# Mutating a minibinder against a Planctomycetia class I SAM-dependent methyltransferase

Target sequence: MSQLGTLKHAYLSYFSQPATDRVIYRLIDKHPVRSILELGVGDAVRAERMISLASRQQADVELRYIGIDLFEDRPAGAPQIALKQAYLQLRQQNVKVRLVPGDPLEALTRIANEITGIDLVVVAGDQEPASMARAWMFLPRMVHGETIFLAQAVDPQGRLGDFAPLTRQQVDELACQGGRRRRLAA

Starting binder, 70 residues: MEDYSKEELKEFFDFLSKNMPAFFKLILENGNEEDFVKYMGDDLSDEDKRRGRSSFKLLRELYKEYKRLQ

Structure prediction before any mutation:
Amino acid sequence: MSQLGTLKHAYLSYFSQPATDRVIYRLIDKHPVRSILELGVGDAVRAERMISLASRQQADVELRYIGIDLFEDRPAGAPQIALKQAYLQLRQQNVKVRLVPGDPLEALTRIANEITGIDLVVVAGDQEPASMARAWMFLPRMVHGETIFLAQAVDPQGRLGDFAPLTRQQVDELACQGGRRRRLAA
Amino acid sequence: MEDYSKEELKEFFDFLSKNMPAFFKLILENGNEEDFVKYMGDDLSDEDKRRGRSSFKLLRELYKEYKRLQ
Repeated sequence: MSQLGTLKHAYLSYFSQPATDRVIYRLIDKHPVRSILELGVGDAVRAERMISLASRQQADVELRYIGIDLFEDRPAGAPQIALKQAYLQLRQQNVKVRLVPGDPLEALTRIANEITGIDLVVVAGDQEPASMARAWMFLPRMVHGETIFLAQAVDPQGRLGDFAPLTRQQVDELACQGGRRRRLAA
Repeated sequence: MEDYSKEELKEFFDFLSKNMPAFFKLILENGNEEDFVKYMGDDLSDEDKRRGRSSFKLLRELYKEYKRLQ
């Protein structure tokens, strides 16, 4: 691997903005990742960076990226990208990109039974809270025992913080709570 | 320092300029070690701190070379 490629990884891991995302890039450096589910694509900059890092580690293995977002239906003023533009920005050889428009609940309802074995799940903090709370019910069926979950902290003012790992027990509890909420709302 | 072509440095710094905030550019150009450490944050492992420091030094040297070639 060239010294410049290593420096690109180091830049993302230690010096990139937003600083909240650096932990994701350090994790990808340390753990081979062949499949990524991102809830909250935003302007696709994080996705492009994750894809670049993960695909370089295993250049002979196809990387799967699944991105869920409102895309052009996001409220004005937030970082966003149109679905077609996100696909063009993210596509590359040996990377299978699937973009699913909708809020977390709507999107996962459509795809959760068709996608399994996800290595890394990234949950951005800017997801609509009620939709995300319910959507957790779908994640256990899409993953395996070694899956890494990173969820972005959100303070009481709605400001986005660092990503932090969730244990599988925490994920299972969120999924249980999400299932209860969905049944009650029905 | 390895000998890089003009094209290789341009590609690398095109990536960085797309991704590098102006404040970090000032640290890269003029900052001391304390500025760099503050910019990285203080919740890193010792290994990550070492990797960050080594990477910053090399990035600074390459940035100086890139500026000289423009």

The starting model placed the binder along the target's N-terminal helical stretch, against Leu4, Leu7, Tyr11, Tyr14 and Phe15. Charged target residues, including Arg26, Asp29, Lys30 and Arg49, bordered this greasy surface. All structures and binding effects were computed, not measured. Each round mutated the current lead, initially the starting binder, and was compared with it.

## Round 1: F12L, N19Q

Binder Phe12 packed against target Leu4, Leu7 and Lys8, while binder Asn19 hydrogen-bonded to target Tyr11 and Arg49. Under this variant, the predicted interaction was essentially unaffected, and the lead stood. Leu12 lost only target Lys8 and Gln19 kept the bonds, so similar chemistry apparently sufficed.

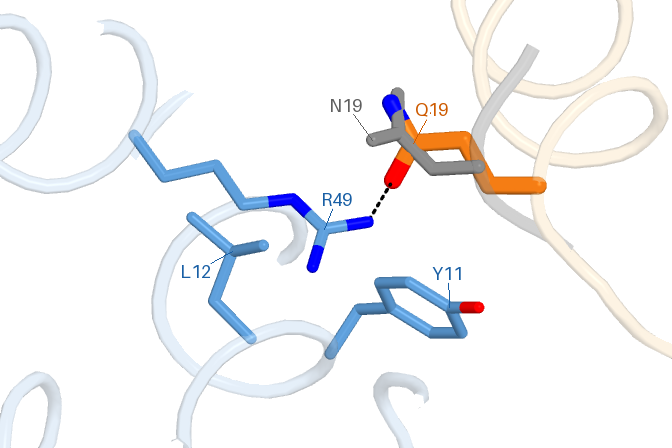
N19Q beside target Tyr11, Leu12 and Arg49, with the old side chain gray, the new one orange and target residues blue. In every panel, a dashed line is a polar contact in that particular model; the discussion ignores those that don't recur across predictions.

## Round 2: D48E, R51K

In binder helix 4, Asp48 formed salt bridges with target Arg26 and Lys30, and Arg51 with target Asp29; both touched target Tyr14. The pair hurt predicted binding badly and was dropped. No reliable pose emerged, although both charges were preserved, leaving the cause unclear.

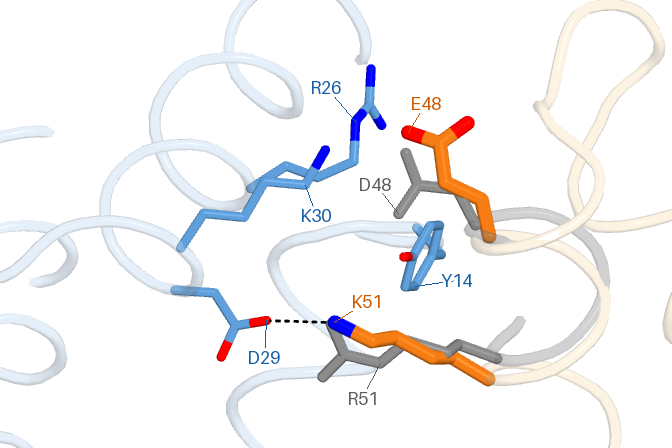
D48E and R51K near target Tyr14, Arg26, Asp29 and Lys30.

## Round 3: F15Y, R51K

Binder Phe15, in helix 1, lay against target Lys8 and Leu12, and binder Arg51 paired with target Asp29. The computed verdict was an impaired binder. Its placement was uncertain, so neither mutation could be singled out.

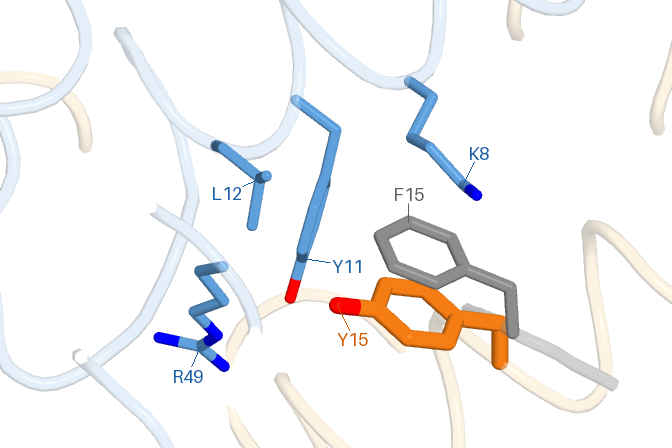
F15Y overlaid on the earlier pose, near target Lys8, Tyr11 and Leu12.

## Round 4: E8Y, N19Y

Binder Glu8 grazed target Leu4, and binder Asn19 bonded to target Tyr11 and Arg49. With two tyrosines, the complex was predicted to be much less stable. The model settled on no dependable arrangement; the added bulk may have fitted poorly.

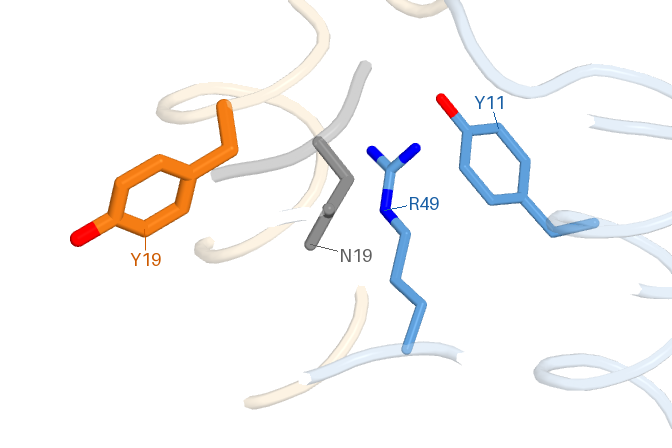
N19Y overlaid on the earlier pose, near target Tyr11 and Arg49.

## Round 5: R51K, L58F

Binder Arg51 touched target Tyr14 and Asp29, while binder Leu58 rested on target Gln3 and Leu7. Predicted binding deteriorated sharply, and the lead stayed. Without a trustworthy pose, crowding by the new ring remained only a guess.

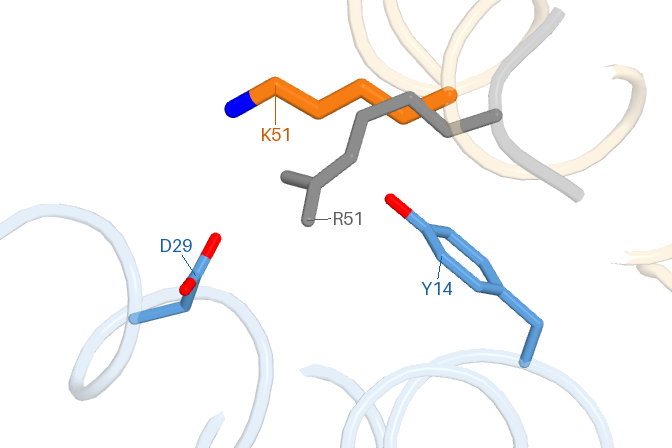
R51K beside target Tyr14 and Asp29.

## Round 6: F15Y, F36I

Binder Phe15 contacted target Lys8 and Leu12; binder Phe36, in helix 3, contacted target Phe15. The predicted interaction was strongly favored, and this variant became the current lead. Binder Ile36 still met target Phe15, but binder Tyr15 had no steady partner and binder Asn19 lost its bond to target Arg49. These contacts did not explain the gain. Isoleucine may have fitted better, though it was never tested alone.

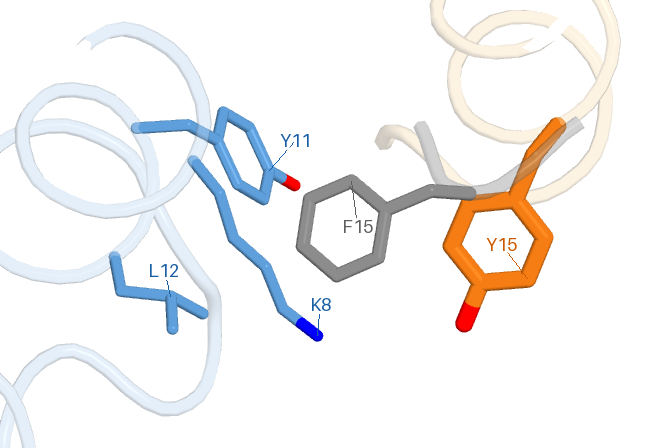
F15Y near target Lys8, Tyr11 and Leu12.

## Round 7: E8S, L59I

Binder Glu8 now packed against target Leu4, and binder Leu59 brushed target Leu7 and Phe15. These mutations greatly hurt modelled binding. Ser8 and Ile59 retained target Leu4 and Phe15 respectively, but binder Phe24 left target Tyr11 and Phe15, suggesting a disturbed aromatic cluster.

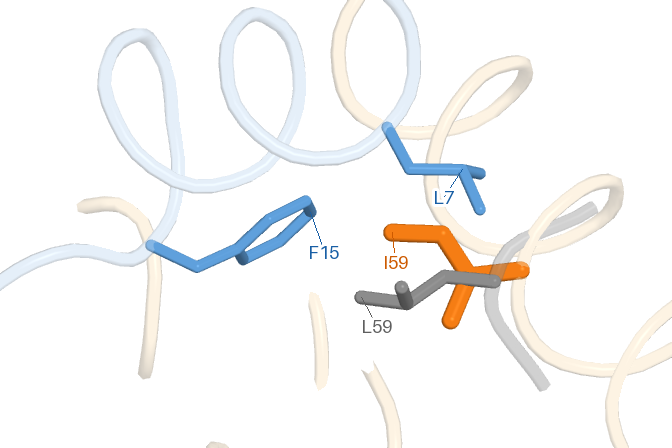
L59I near target Leu7 and Phe15.

## Round 8: F12K, F56R

Binder Phe12 covered target Leu4, Leu7 and Lys8, and binder Phe56 met target Phe15. The verdict was a severely impaired binder in prediction, with no credible pose. Positive charges probably suited these hydrophobic surfaces poorly.

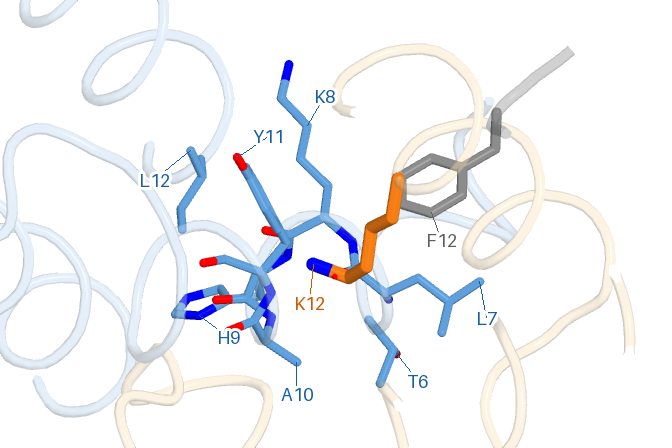
F12K overlaid on the earlier pose, near target Leu7, Lys8 and Tyr11.

## Round 9: L44I, F56H

Binder loop residue Leu44 skimmed target Arg26, while binder Phe56 leaned on target Phe15. The modelled complex became far less stable and its geometry uncertain. As in round 8, a more polar residue at 56 may have weakened the packing.

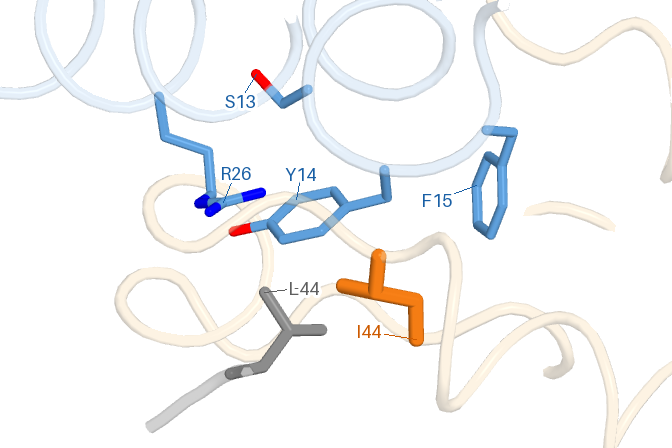
L44I overlaid on the earlier pose, near target Tyr14, Phe15 and Arg26.

## Round 10: D3Y, G52V

Binder Asp3 lightly touched target Gln3, and binder Gly52 lay just beside target Tyr14 and Phe15. Predicted binding deteriorated steeply. No convincing pose formed, perhaps because valine needed room that glycine had left for the target's rings.

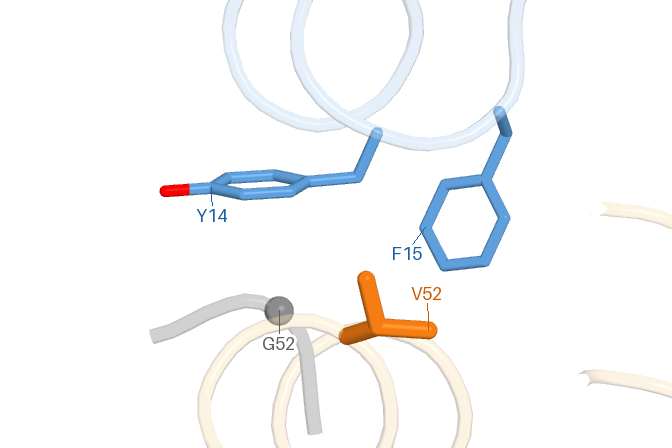
G52V near target Tyr14 and Phe15.

## Round 11: F24V, D48R

Binder Phe24, in helix 2, spanned target Tyr11 and Phe15; binder Asp48 paired with target Arg26 and Lys30. The interaction was predicted to be heavily disfavored, and the binder could not be placed reliably. Charge repulsion and the missing ring were both plausible causes.

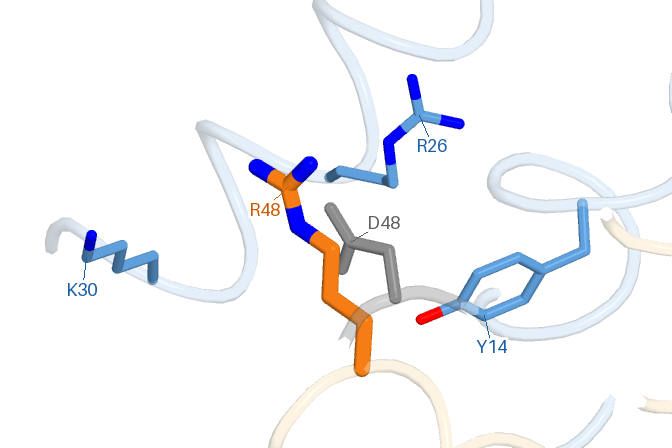
D48R near target Tyr14, Arg26 and Lys30.

## Round 12: E11L, M20L

Binder Glu11 had no steady target contact, and binder Met20 sat against target Tyr11. The two leucines hurt predicted binding, so the lead was kept. Leu20 retained that partner and Leu11 gained none, leaving the decline unexplained.

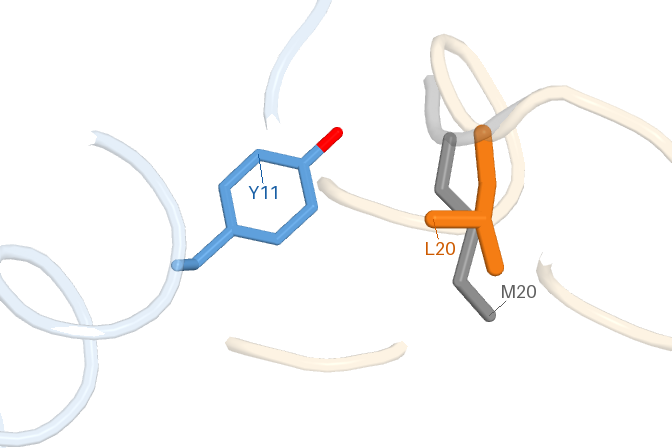
M20L beside target Tyr11.

## Round 13: D3E, Y39K

Binder Asp3 grazed target Gln3. Binder Tyr39 packed against target Phe15 and hydrogen-bonded to its backbone, to target Gln17 and to target Arg22. The computed verdict was a greatly impaired binder. Glu3 gained a backbone bond to target Gln3, but Lys39 kept only its own backbone bond to target Arg22. Losing tyrosine's ring and hydroxyl probably mattered most.

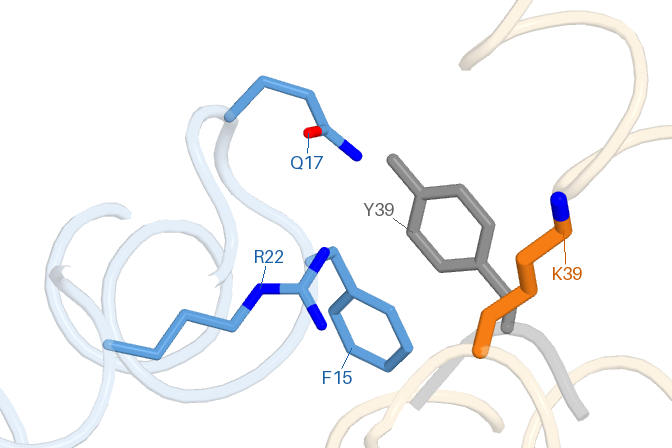
Y39K near target Phe15, Gln17 and Arg22.

## Round 14: D46E, D48E

Binder Asp46 had no steady partner, while binder Asp48 engaged target Tyr14, Arg26 and Lys30. The complex was predicted to be more stable, and this became the current lead. Glu46 stayed unengaged. Glu48 packed against target Tyr14 and Arg26 and kept the Arg26 salt bridge, but lost Lys30 and the Tyr14 hydrogen bond. Binder Leu44 also reached target Tyr14. Better packing may have helped, though D48E had accompanied a large loss in round 2, so context apparently mattered.

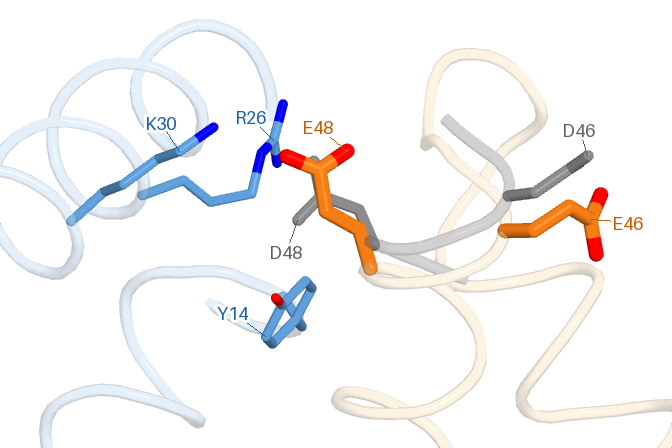
D48E and D46E, with target Tyr14, Arg26 and Lys30.

## Round 15: N19Q, F24V

Binder Asn19 now only brushed target Tyr11 and Arg49, and binder Phe24 bridged target Tyr11 and Phe15. Predicted binding deteriorated greatly. Neither replacement held a steady contact. Since N19Q was tolerated in round 1, valine's short reach was the likelier cause.

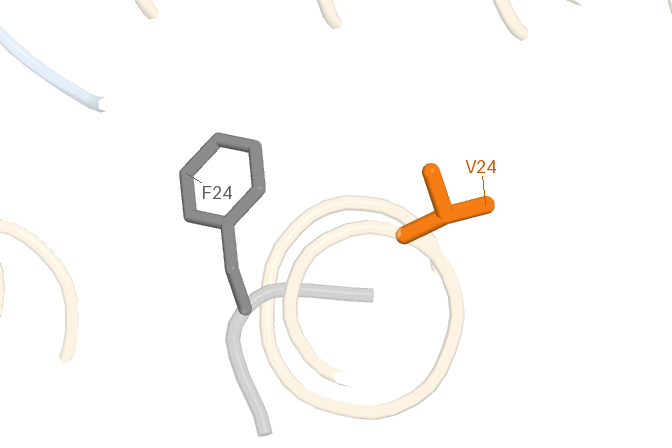
F24V, with the old binder overlaid on the new pose and no target residue close enough to draw.

## Round 16: R51K, L58Q

Binder Arg51 now packed against target Tyr14 without its Asp29 salt bridge, and binder Leu58 met target Gln3 and Leu7. The predicted interaction was about the same, and the lead stood. Lys51 kept target Tyr14 and Gln58 kept target Leu7, probably through their carbon chains. R51K was thus tolerable here, despite appearing in three earlier losses.

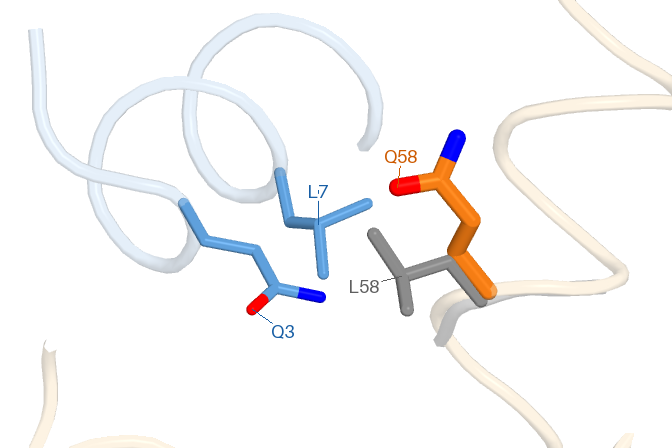
L58Q near target Gln3 and Leu7.

## Round 17: M40K, E48S

Binder Met40 nestled against target Tyr14 and Phe15, and binder Glu48 paired with target Arg26. The mutations hurt modelled binding severely, leaving no dependable pose. Lysine likely put charge among the rings, while serine could not form the salt bridge.

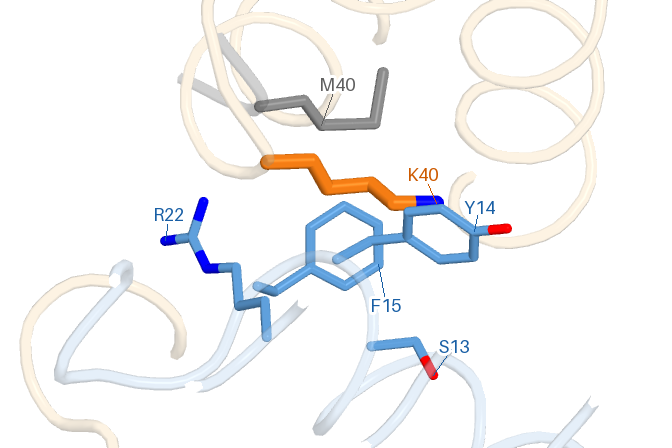
M40K overlaid on the earlier pose, near target Tyr14, Phe15 and Arg22.

## Round 18: N19W, D43Y

Binder Asn19 skimmed target Tyr11 and Arg49, and binder Asp43 sat near the like-charged target Asp162. The predicted verdict was a much impaired binder. Trp19 reached target Val45, Glu48 and Arg49, but Tyr43 found no partner and binder Asp3 lost target Ser2 and Gln3. The large ring may have shifted the binder.

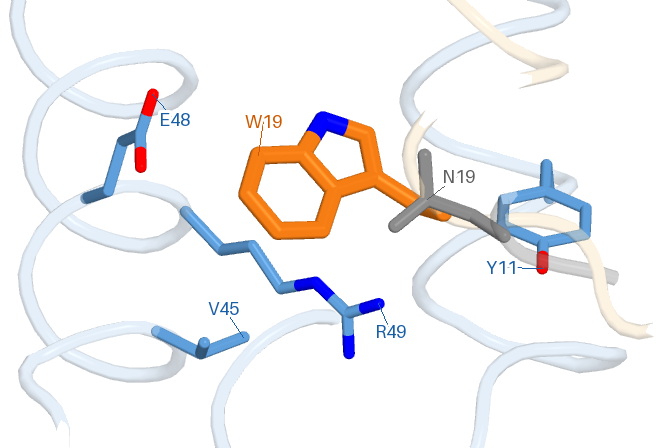
N19W near target Tyr11, Val45, Glu48 and Arg49.

## What the predictions favor

The best design came from round 14 and carried F15Y, F36I, D46E and D48E. Its interface was modelled with confidence, and its predicted binding far exceeded that of the starting binder.

Final sequence: MEDYSKEELKEFFDYLSKNMPAFFKLILENGNEEDIVKYMGDDLSEEEKRRGRSSFKLLRELYKEYKRLQ

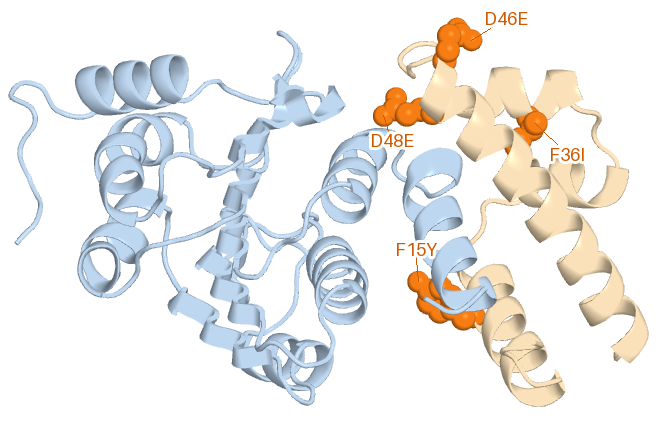
The final complex, with the target pale blue, the binder pale orange and mutated side chains as orange spheres.

The predictions favor hydrophobic cover for target Tyr11, Tyr14 and Phe15, supplied by binder Leu16, Met20, Phe24, Ile36, Met40, Leu44 and Phe56. Binder Tyr39 adds both a ring and hydrogen bonds, and an acid at binder position 48 complements target Arg26. Toward target Leu4 and Leu7, binder position 12 accepted phenylalanine or leucine, and position 58 leucine or glutamine.

The models argue against positive charge at binder positions 12, 39, 40, 48 and 56, shrinking Phe24, enlarging Gly52, or placing large rings at 19. Because every mutation was tested in a pair, these single-position preferences remain inferences.